Substitutions in a minibinder against an M67 family peptidase

The target is an M67 family peptidase from Candidatus Solibacter sp., possibly a single domain of it.

Target sequence: MIRIEAAAWERMLEHARSCYPEEACGAMVGVRQDALKCVWSAVPLDNVWAGSRRSHYRVDPSELLGIERAAQQQGGEVLGIYHSHPDEEAYFSQTDLQNACPWYCYLVLSIRAGVFAGASGWQPDEDLSAAAEEPLWLPGASGEESKCPGS

Starting binder sequence: MREFFRRLRRFLRRRFRRRGGGRGEGRFRMLEEMLDRLDEIEEELEEMLEEAEESGDQEEVNMVKKILEKVWEIKFLLALIMLKL

Modelled complex:
């Protein structure tokens, strides 16, 4: 399960909207407890894809490693990557899988005409042969607000 | 950072064995040896950092921290190459 704190979720949404019609991307930072991934922070990253960023994203590995280091200093880790699909479904594509790191989870946000239209969470298998959909807990769902460990 | 890279290496070894190894086996082993040597360098840099912190040599502390960051970056890039094998 991927649980996202309100501040992190709002940051992801604003970032994805501000990048529309290009793909936004960033790091999800937090803690892991068994099968629960608790996201307490979203760190926007530049999409450094050289071609059309309307349908692709790329993260600079050096920037991502810097976020990992900072997260470790705060008692957390980079849990995964979020990115947006402008005018497409929130689905983890074959291209997304081919470029994934299997130790990360992935969050896809659909932004249609500049408006949030849905999200899905994914966990690649260790061989990157497939990804399984992960349950999402997003702020405001069912009126439940809970804090992540260490938030 | 040590635990992060340890988990990363474990994933890469399992993935490579599951894919059969084959043509990339020699290249994978070479990259693993490079990571082993970088681990040794990292340990020595950590010792230097401790000594510099104890002596109060702030200039050396800052320089060693920057070098450690470069070592971690190289290790990460090598791991990404290994992921493609």
């Amino acid at each position: 399960m991927i649980r996202i704190e309100a501040a992190a979720w709002e940051r992801m949404l604003e970032h994805a909207r501000s990048c529309y019609p290009e793909e936004a991307c960033g790091a999800m930072v937090g803690v892991r407890q068994d099968a629960l991934k608790c996201v307490w922070s979203a760190v926007p990253l530049d999409n450094v894809w050289a071609g059309s960023r309307r349908s692709h994203y790329r993260v600079d590995p050096s920037e991502l490693l810097g976020i990992e280091r900072a997260a470790q200093q705060q008692g957390g880790e980079v849990l995964g990557i979020y990115h947006s699909h402008p005018d497409e479904e929130a689905y983890f594509s074959q291209t997304d899988l081919q470029n994934a790191c299997p130790w990360y989870c992935y969050l896809v946000l659909s932004i249609r005409a500049g408006v949030f239209a849905g999200a899905s969470g994914w966990q690649p298998d260790e061989d990157l042969s497939a990804a399984a959909e992960e349950p999402l807990w997003l702020p405001g769902a069912s009126g439940e607000e809970s804090k992540c460990p260490g938030s | 950072m040590r635990e992060f890279f340890r988990r990363l290496r474990r994933f890469l070894r399992r993935r490579f064995r599951r894919r059969g190894g084959g043509r990339g086996e020699g290249r994978f082993r070479m990259l693993e040896e490079m990571l082993d040597r970088l681990d040794e360098i990292e340990e020595e840099l950590e010792e230097m950092l401790e000594e510099a912190e104890e002596s109060g040599d702030q200039e050396e502390v800052n320089m060693v921290k920057k070098i450690l960051e470069k070592v971690w970056e190289i290790k990460f890039l090598l791991a990404l190459i290994m992921l493609k094998l």

Every structure and binding outcome here comes from computation rather than experiment.

Judged against the starting design, which serves as the parent until a mutant improves on it, L8→F/F11→K confers essentially no change in predicted binding. Both binder positions, in helix 1, still touch target W103, though K11 gives up the phenylalanine's contact with target E126. Binder L12 joins in against W103, while the salt bridge from binder R7 to target E77 disappears. Gains and losses may cancel, and the parent is kept.

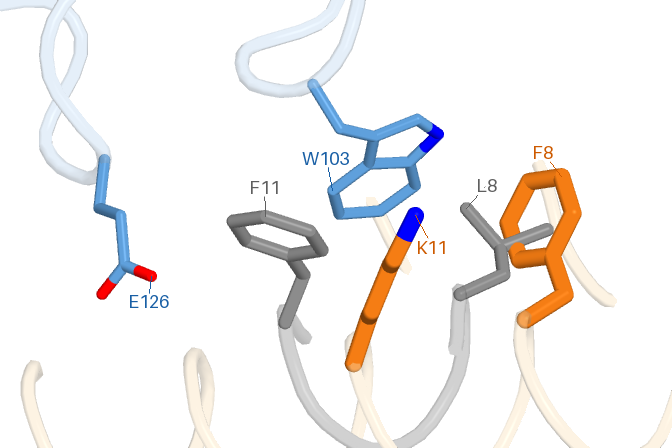
L8→F/F11→K beside target W103 and E126, with old side chains in gray, new ones in orange and target residues in blue. The close-ups each come from a single predicted structure, whose polar contacts are dashed; a bond that most other predictions lack is treated as absent in the text.

With F5→V/R7→N, the binder is predicted to bind far less tightly. In the parent, F5 only grazes target L65, and R7 pairs with target E77. The mutant cannot be placed reliably on the target, and either the smaller hydrophobe or the lost charge could be responsible.

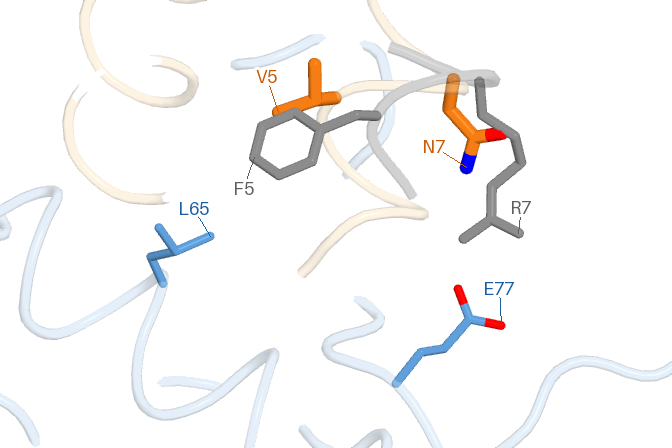
F5→V/R7→N laid onto the parent's pose, with target L65 and E77.

Once R15→H is made, binding is expected to decrease relative to the parent. The arginine, in helix 1, only brushes target E126 and D127, whereas histidine hydrogen-bonds to the E126 backbone and rests against target D127 and L128. However, binder R18 loses its salt bridge to D127, and weaker attraction to this acidic loop may outweigh the closer fit.

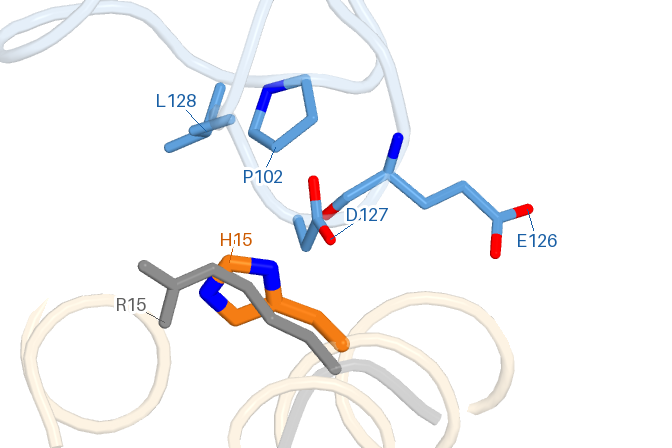
R15→H with target P102, E126, D127 and L128.

E69→A/F76→N confers sharply diminished binding in the prediction. In helix 3 of the parent, E69 forms a salt bridge with target R69, and F76 covers target P61 and L65. The mutant has no dependable pose. Removing a charge pair and putting a small polar group on a nonpolar patch are both plausible costs.

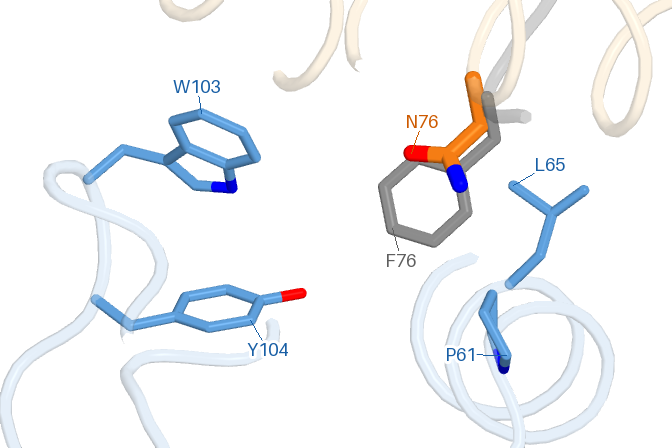
F76→N with target P61, L65, W103 and Y104.

With R15→N, the modelled binder appears to bind much less tightly. Its position on the target becomes uncertain, and arginine's faint contacts with target E126 and D127 do not explain so large a loss. A short, neutral amide may offer this loop too little reach or surface.

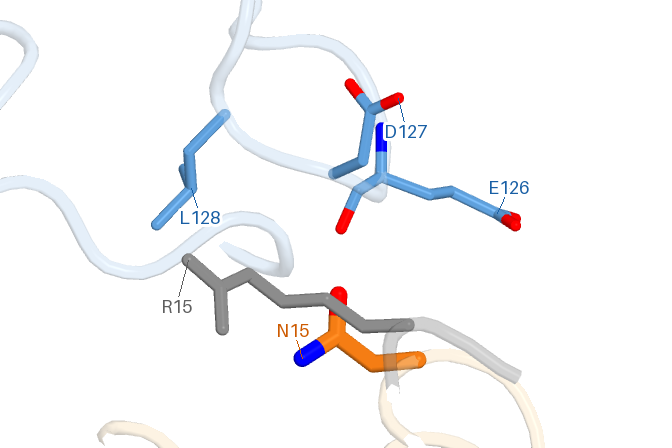
R15→N with target E126, D127 and L128.

For F76→M/L83→V, binding is expected to fall far below the parent's. Binder F76 lies over target P61 and L65, and binder L83 meets target P102 and W103. Both replacements are hydrophobic, yet no reliable complex emerges, suggesting that size and shape matter at one or both sites.

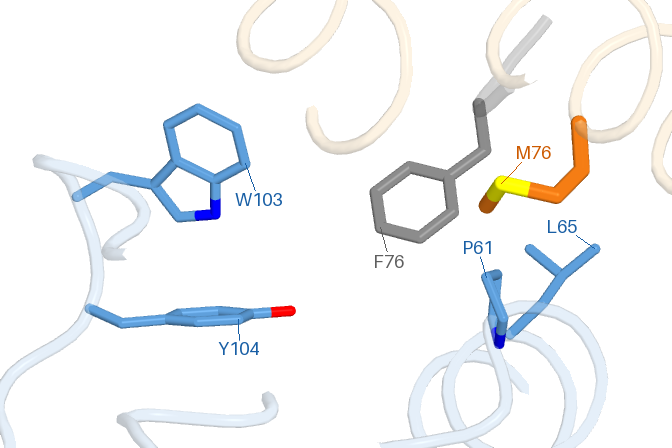
F76→M with target P61, L65, W103 and Y104.

Against the parent, M1→Y/F5→V confers greatly diminished predicted binding. The flexible M1 at the binder's tip lies along target L65, E68 and R69, and F5 skims L65. The mutant's placement is unresolved. F5→V has now featured in two large losses, but never alone, so its share is unknown.

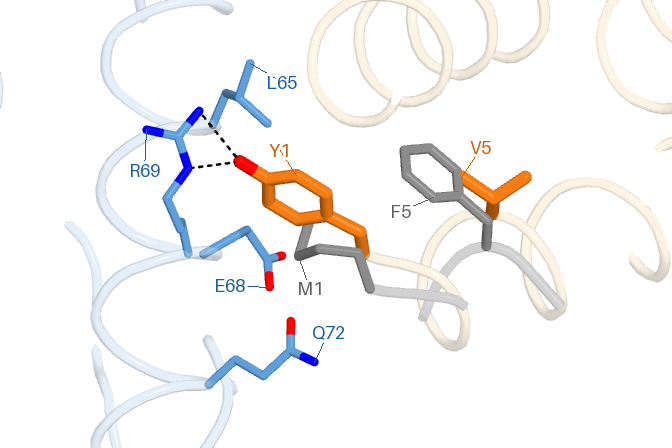
M1→Y/F5→V with target L65, E68, R69 and Q72.

With F4→Y, the binder is predicted to bind more tightly. The phenylalanine in helix 1 rests against target E68. Tyrosine keeps that contact, reaches target L65 and hydrogen-bonds to target Y104, so its hydroxyl probably helps anchor the ring. Binder F5 also settles against L65, and binder R15 and R19 form salt bridges with target D127, although binder E69 and L80 lose packing against target R69 and P61, respectively. This mutant becomes the parent.

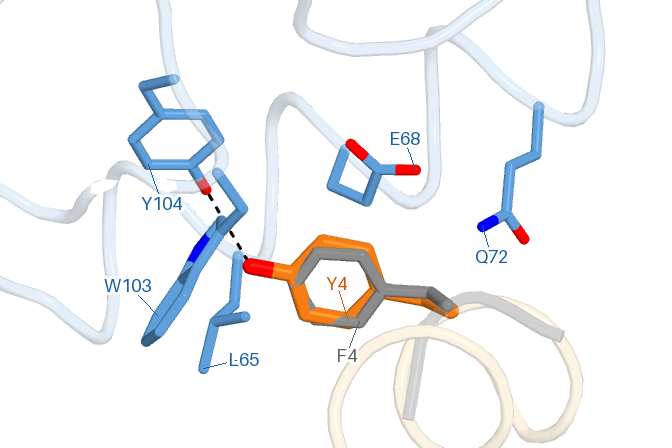
F4→Y with target L65, E68, Q72, W103 and Y104.

Once F5→I/R19→Y is introduced, binding is expected to drop steeply from the new parent's level. The substitutions remove the ring that touches target L65 and the arginine that pairs with target D127. The mutant finds no trustworthy pose, and either loss could be the cause.

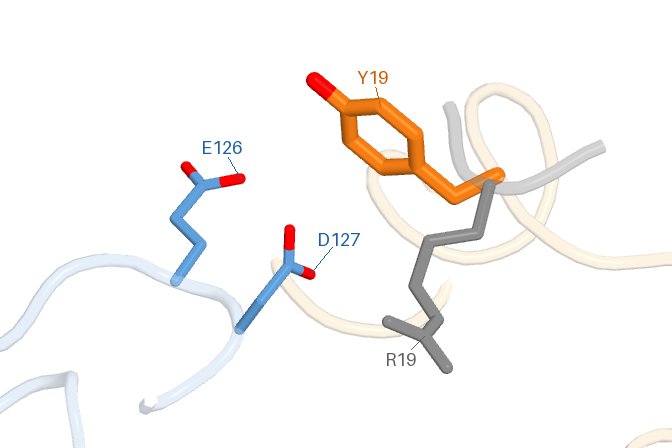
F5→I/R19→Y laid onto the parent's pose, with target E126 and D127.

Compared with the parent, R15→K confers much weaker predicted binding. Here arginine hydrogen-bonds to the backbone of target E126 and forms a salt bridge with target D127, while lysine hardly reaches either. The contacts from binder R19 to D127 and binder F5 to target L65 also go. Positive charge alone seems insufficient, perhaps because lysine lacks a flat, hydrogen-bonding end group.

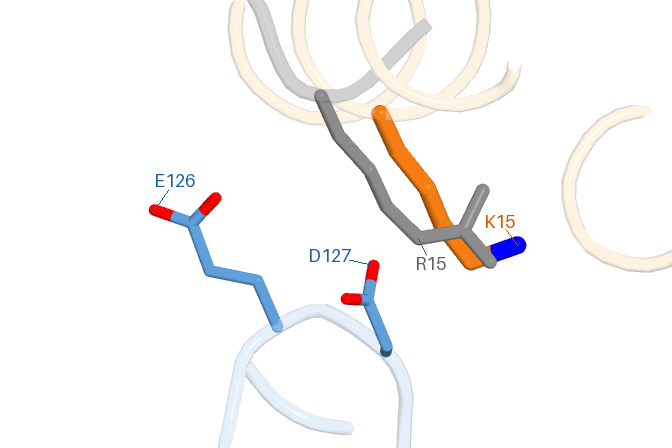
R15→K with target E126 and D127.

With Y4→T/W72→H, the binder appears in the model to bind far less tightly. Threonine is probably too short to match Y4's contacts with target L65, E68 and Y104, and histidine offers less surface than the tryptophan lying against target R69. No convincing pose remains to show which matters more.

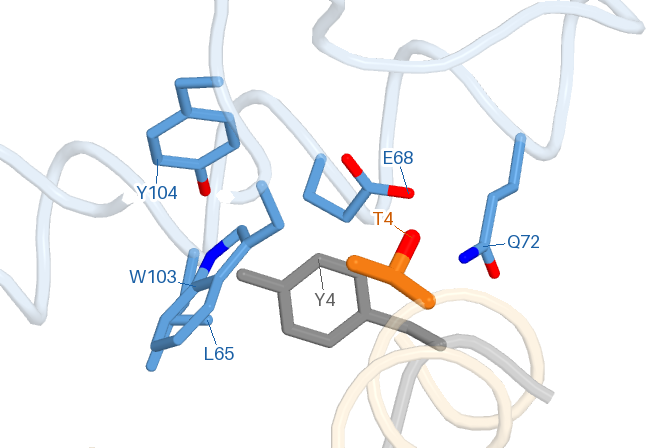
Y4→T laid onto the parent's pose, with target L65, E68, Q72, W103 and Y104.

After R18→V, binding is expected to decrease greatly relative to the parent. The arginine forms salt bridges with target E126 and D127, whereas valine makes no lasting contact. Binder R15 and R19 also lose their bridges to D127, which suggests that R18 helps hold this end of helix 1 against the acidic loop.

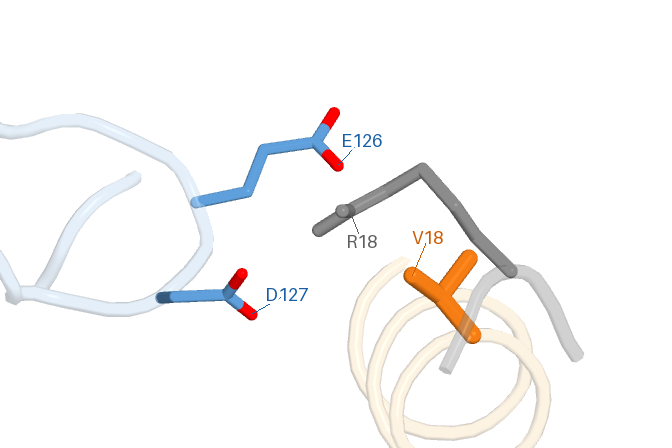
R18→V with target E126 and D127.

Judged against the parent, F11→Y confers a large loss of predicted binding. Binder F11 nestles among target P102, W103 and E126, and the mutant cannot be positioned with confidence. The added hydroxyl may crowd the site or be buried without a partner. Lysine was tolerated here alongside L8→F, so the problem may be the longer rigid shape more than polarity itself.

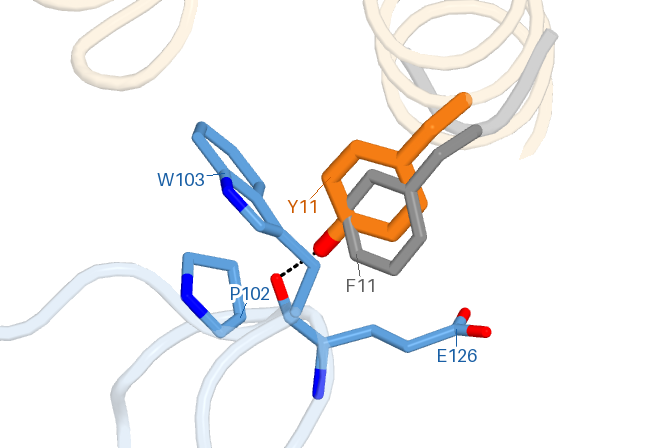
F11→Y with target P102, W103 and E126.

With L8→I/Q58→V, the binder is predicted to bind more tightly. Isoleucine touches target W103 just as leucine does, and position 58, in helix 3, stays clear of the target with either side chain. The contacts do not explain the gain, and neither substitution can take the credit alone. Both pass into the new parent.

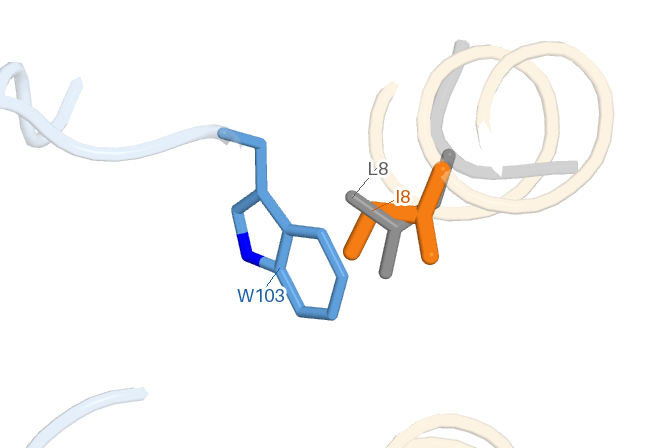
L8→I with target W103.

Once Y4→F/I8→P is made, binding is expected to fall well short of the parent's, a large loss. F4 still touches target L65 and E68 but cannot hydrogen-bond to target Y104. P8 still meets target W103, though proline lacks the backbone NH that a helix needs and may distort helix 1. Binder F76 also loses contact with W103. Both substitutions probably contribute.

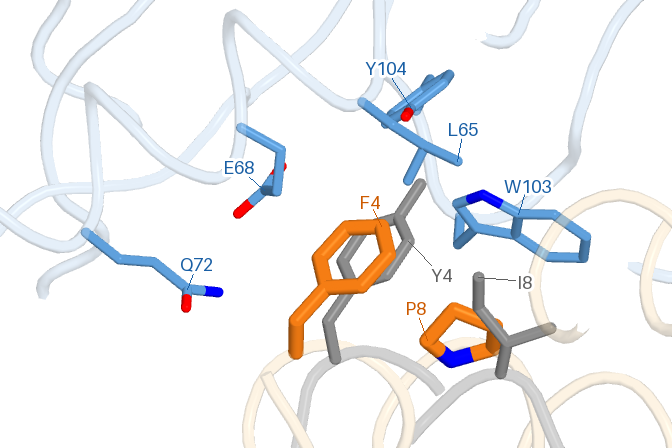
Y4→F/I8→P with target L65, E68, Q72, W103 and Y104.

Relative to the parent, R15→H/E73→L confers improved predicted binding. Binder E73 sits near the like charge of target D60, and leucine removes that pairing while fitting against target P61, S62 and L65. H15 keeps arginine's hydrogen bond to the target E126 backbone and lies against target D127 and L128. Binder L12 gains contact with target W103, although binder R7 and R19 lose their salt bridges. Since R15→H alone was unfavorable in the starting design, E73→L is the likelier source of the gain, but the parents differ and it is never tested alone. Both substitutions are kept.

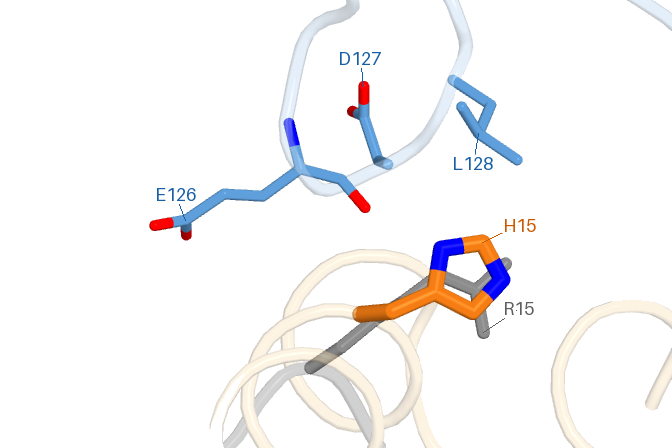
R15→H with target E126, D127 and L128.

This mutant is the best design overall. It carries F4→Y/L8→I/R15→H/Q58→V/E73→L, has a confidently modelled interface and is predicted to bind far better than the starting design.

Final binder sequence: MREYFRRIRRFLRRHFRRRGGGRGEGRFRMLEEMLDRLDEIEEELEEMLEEAEESGDVEEVNMVKKILEKVWLIKFLLALIMLKL

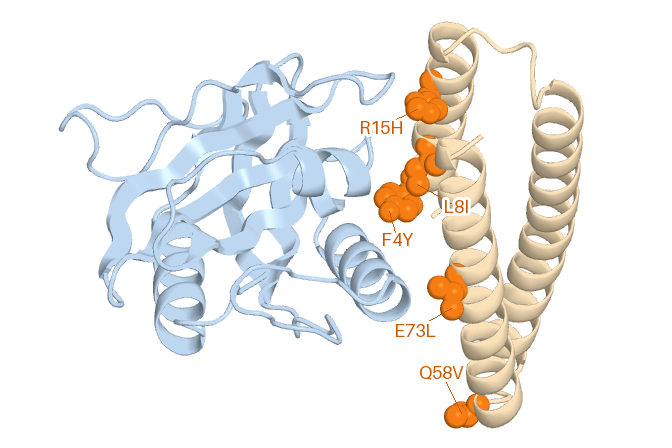
The whole final complex, with the target in pale blue, the binder in pale orange and side chains that differ from the start as orange spheres.

The predictions favor a binder that covers two largely nonpolar patches with helices 1 and 3. Around target P102 and W103, that means hydrophobic side chains such as I8, F11, L12 and L83. Over target P61 and L65, it means F76, L77 and apparently leucine in place of an acid at 73. Binder M1 and W72 lie against target R69, and tyrosine at 4 is preferred to phenylalanine, probably for its hydrogen bond to target Y104. At the target's acidic E126 and D127, the favored arrangement keeps binder R14 and R18, with arginine or, in the final setting, histidine at 15 to reach the E126 backbone.

The predictions argue against tyrosine at binder position 11, lysine or asparagine at 15, and valine at 18. Replacing F5, W72 or F76 with smaller side chains, or putting proline in helix 1, also looks risky, though that evidence comes only from paired substitutions.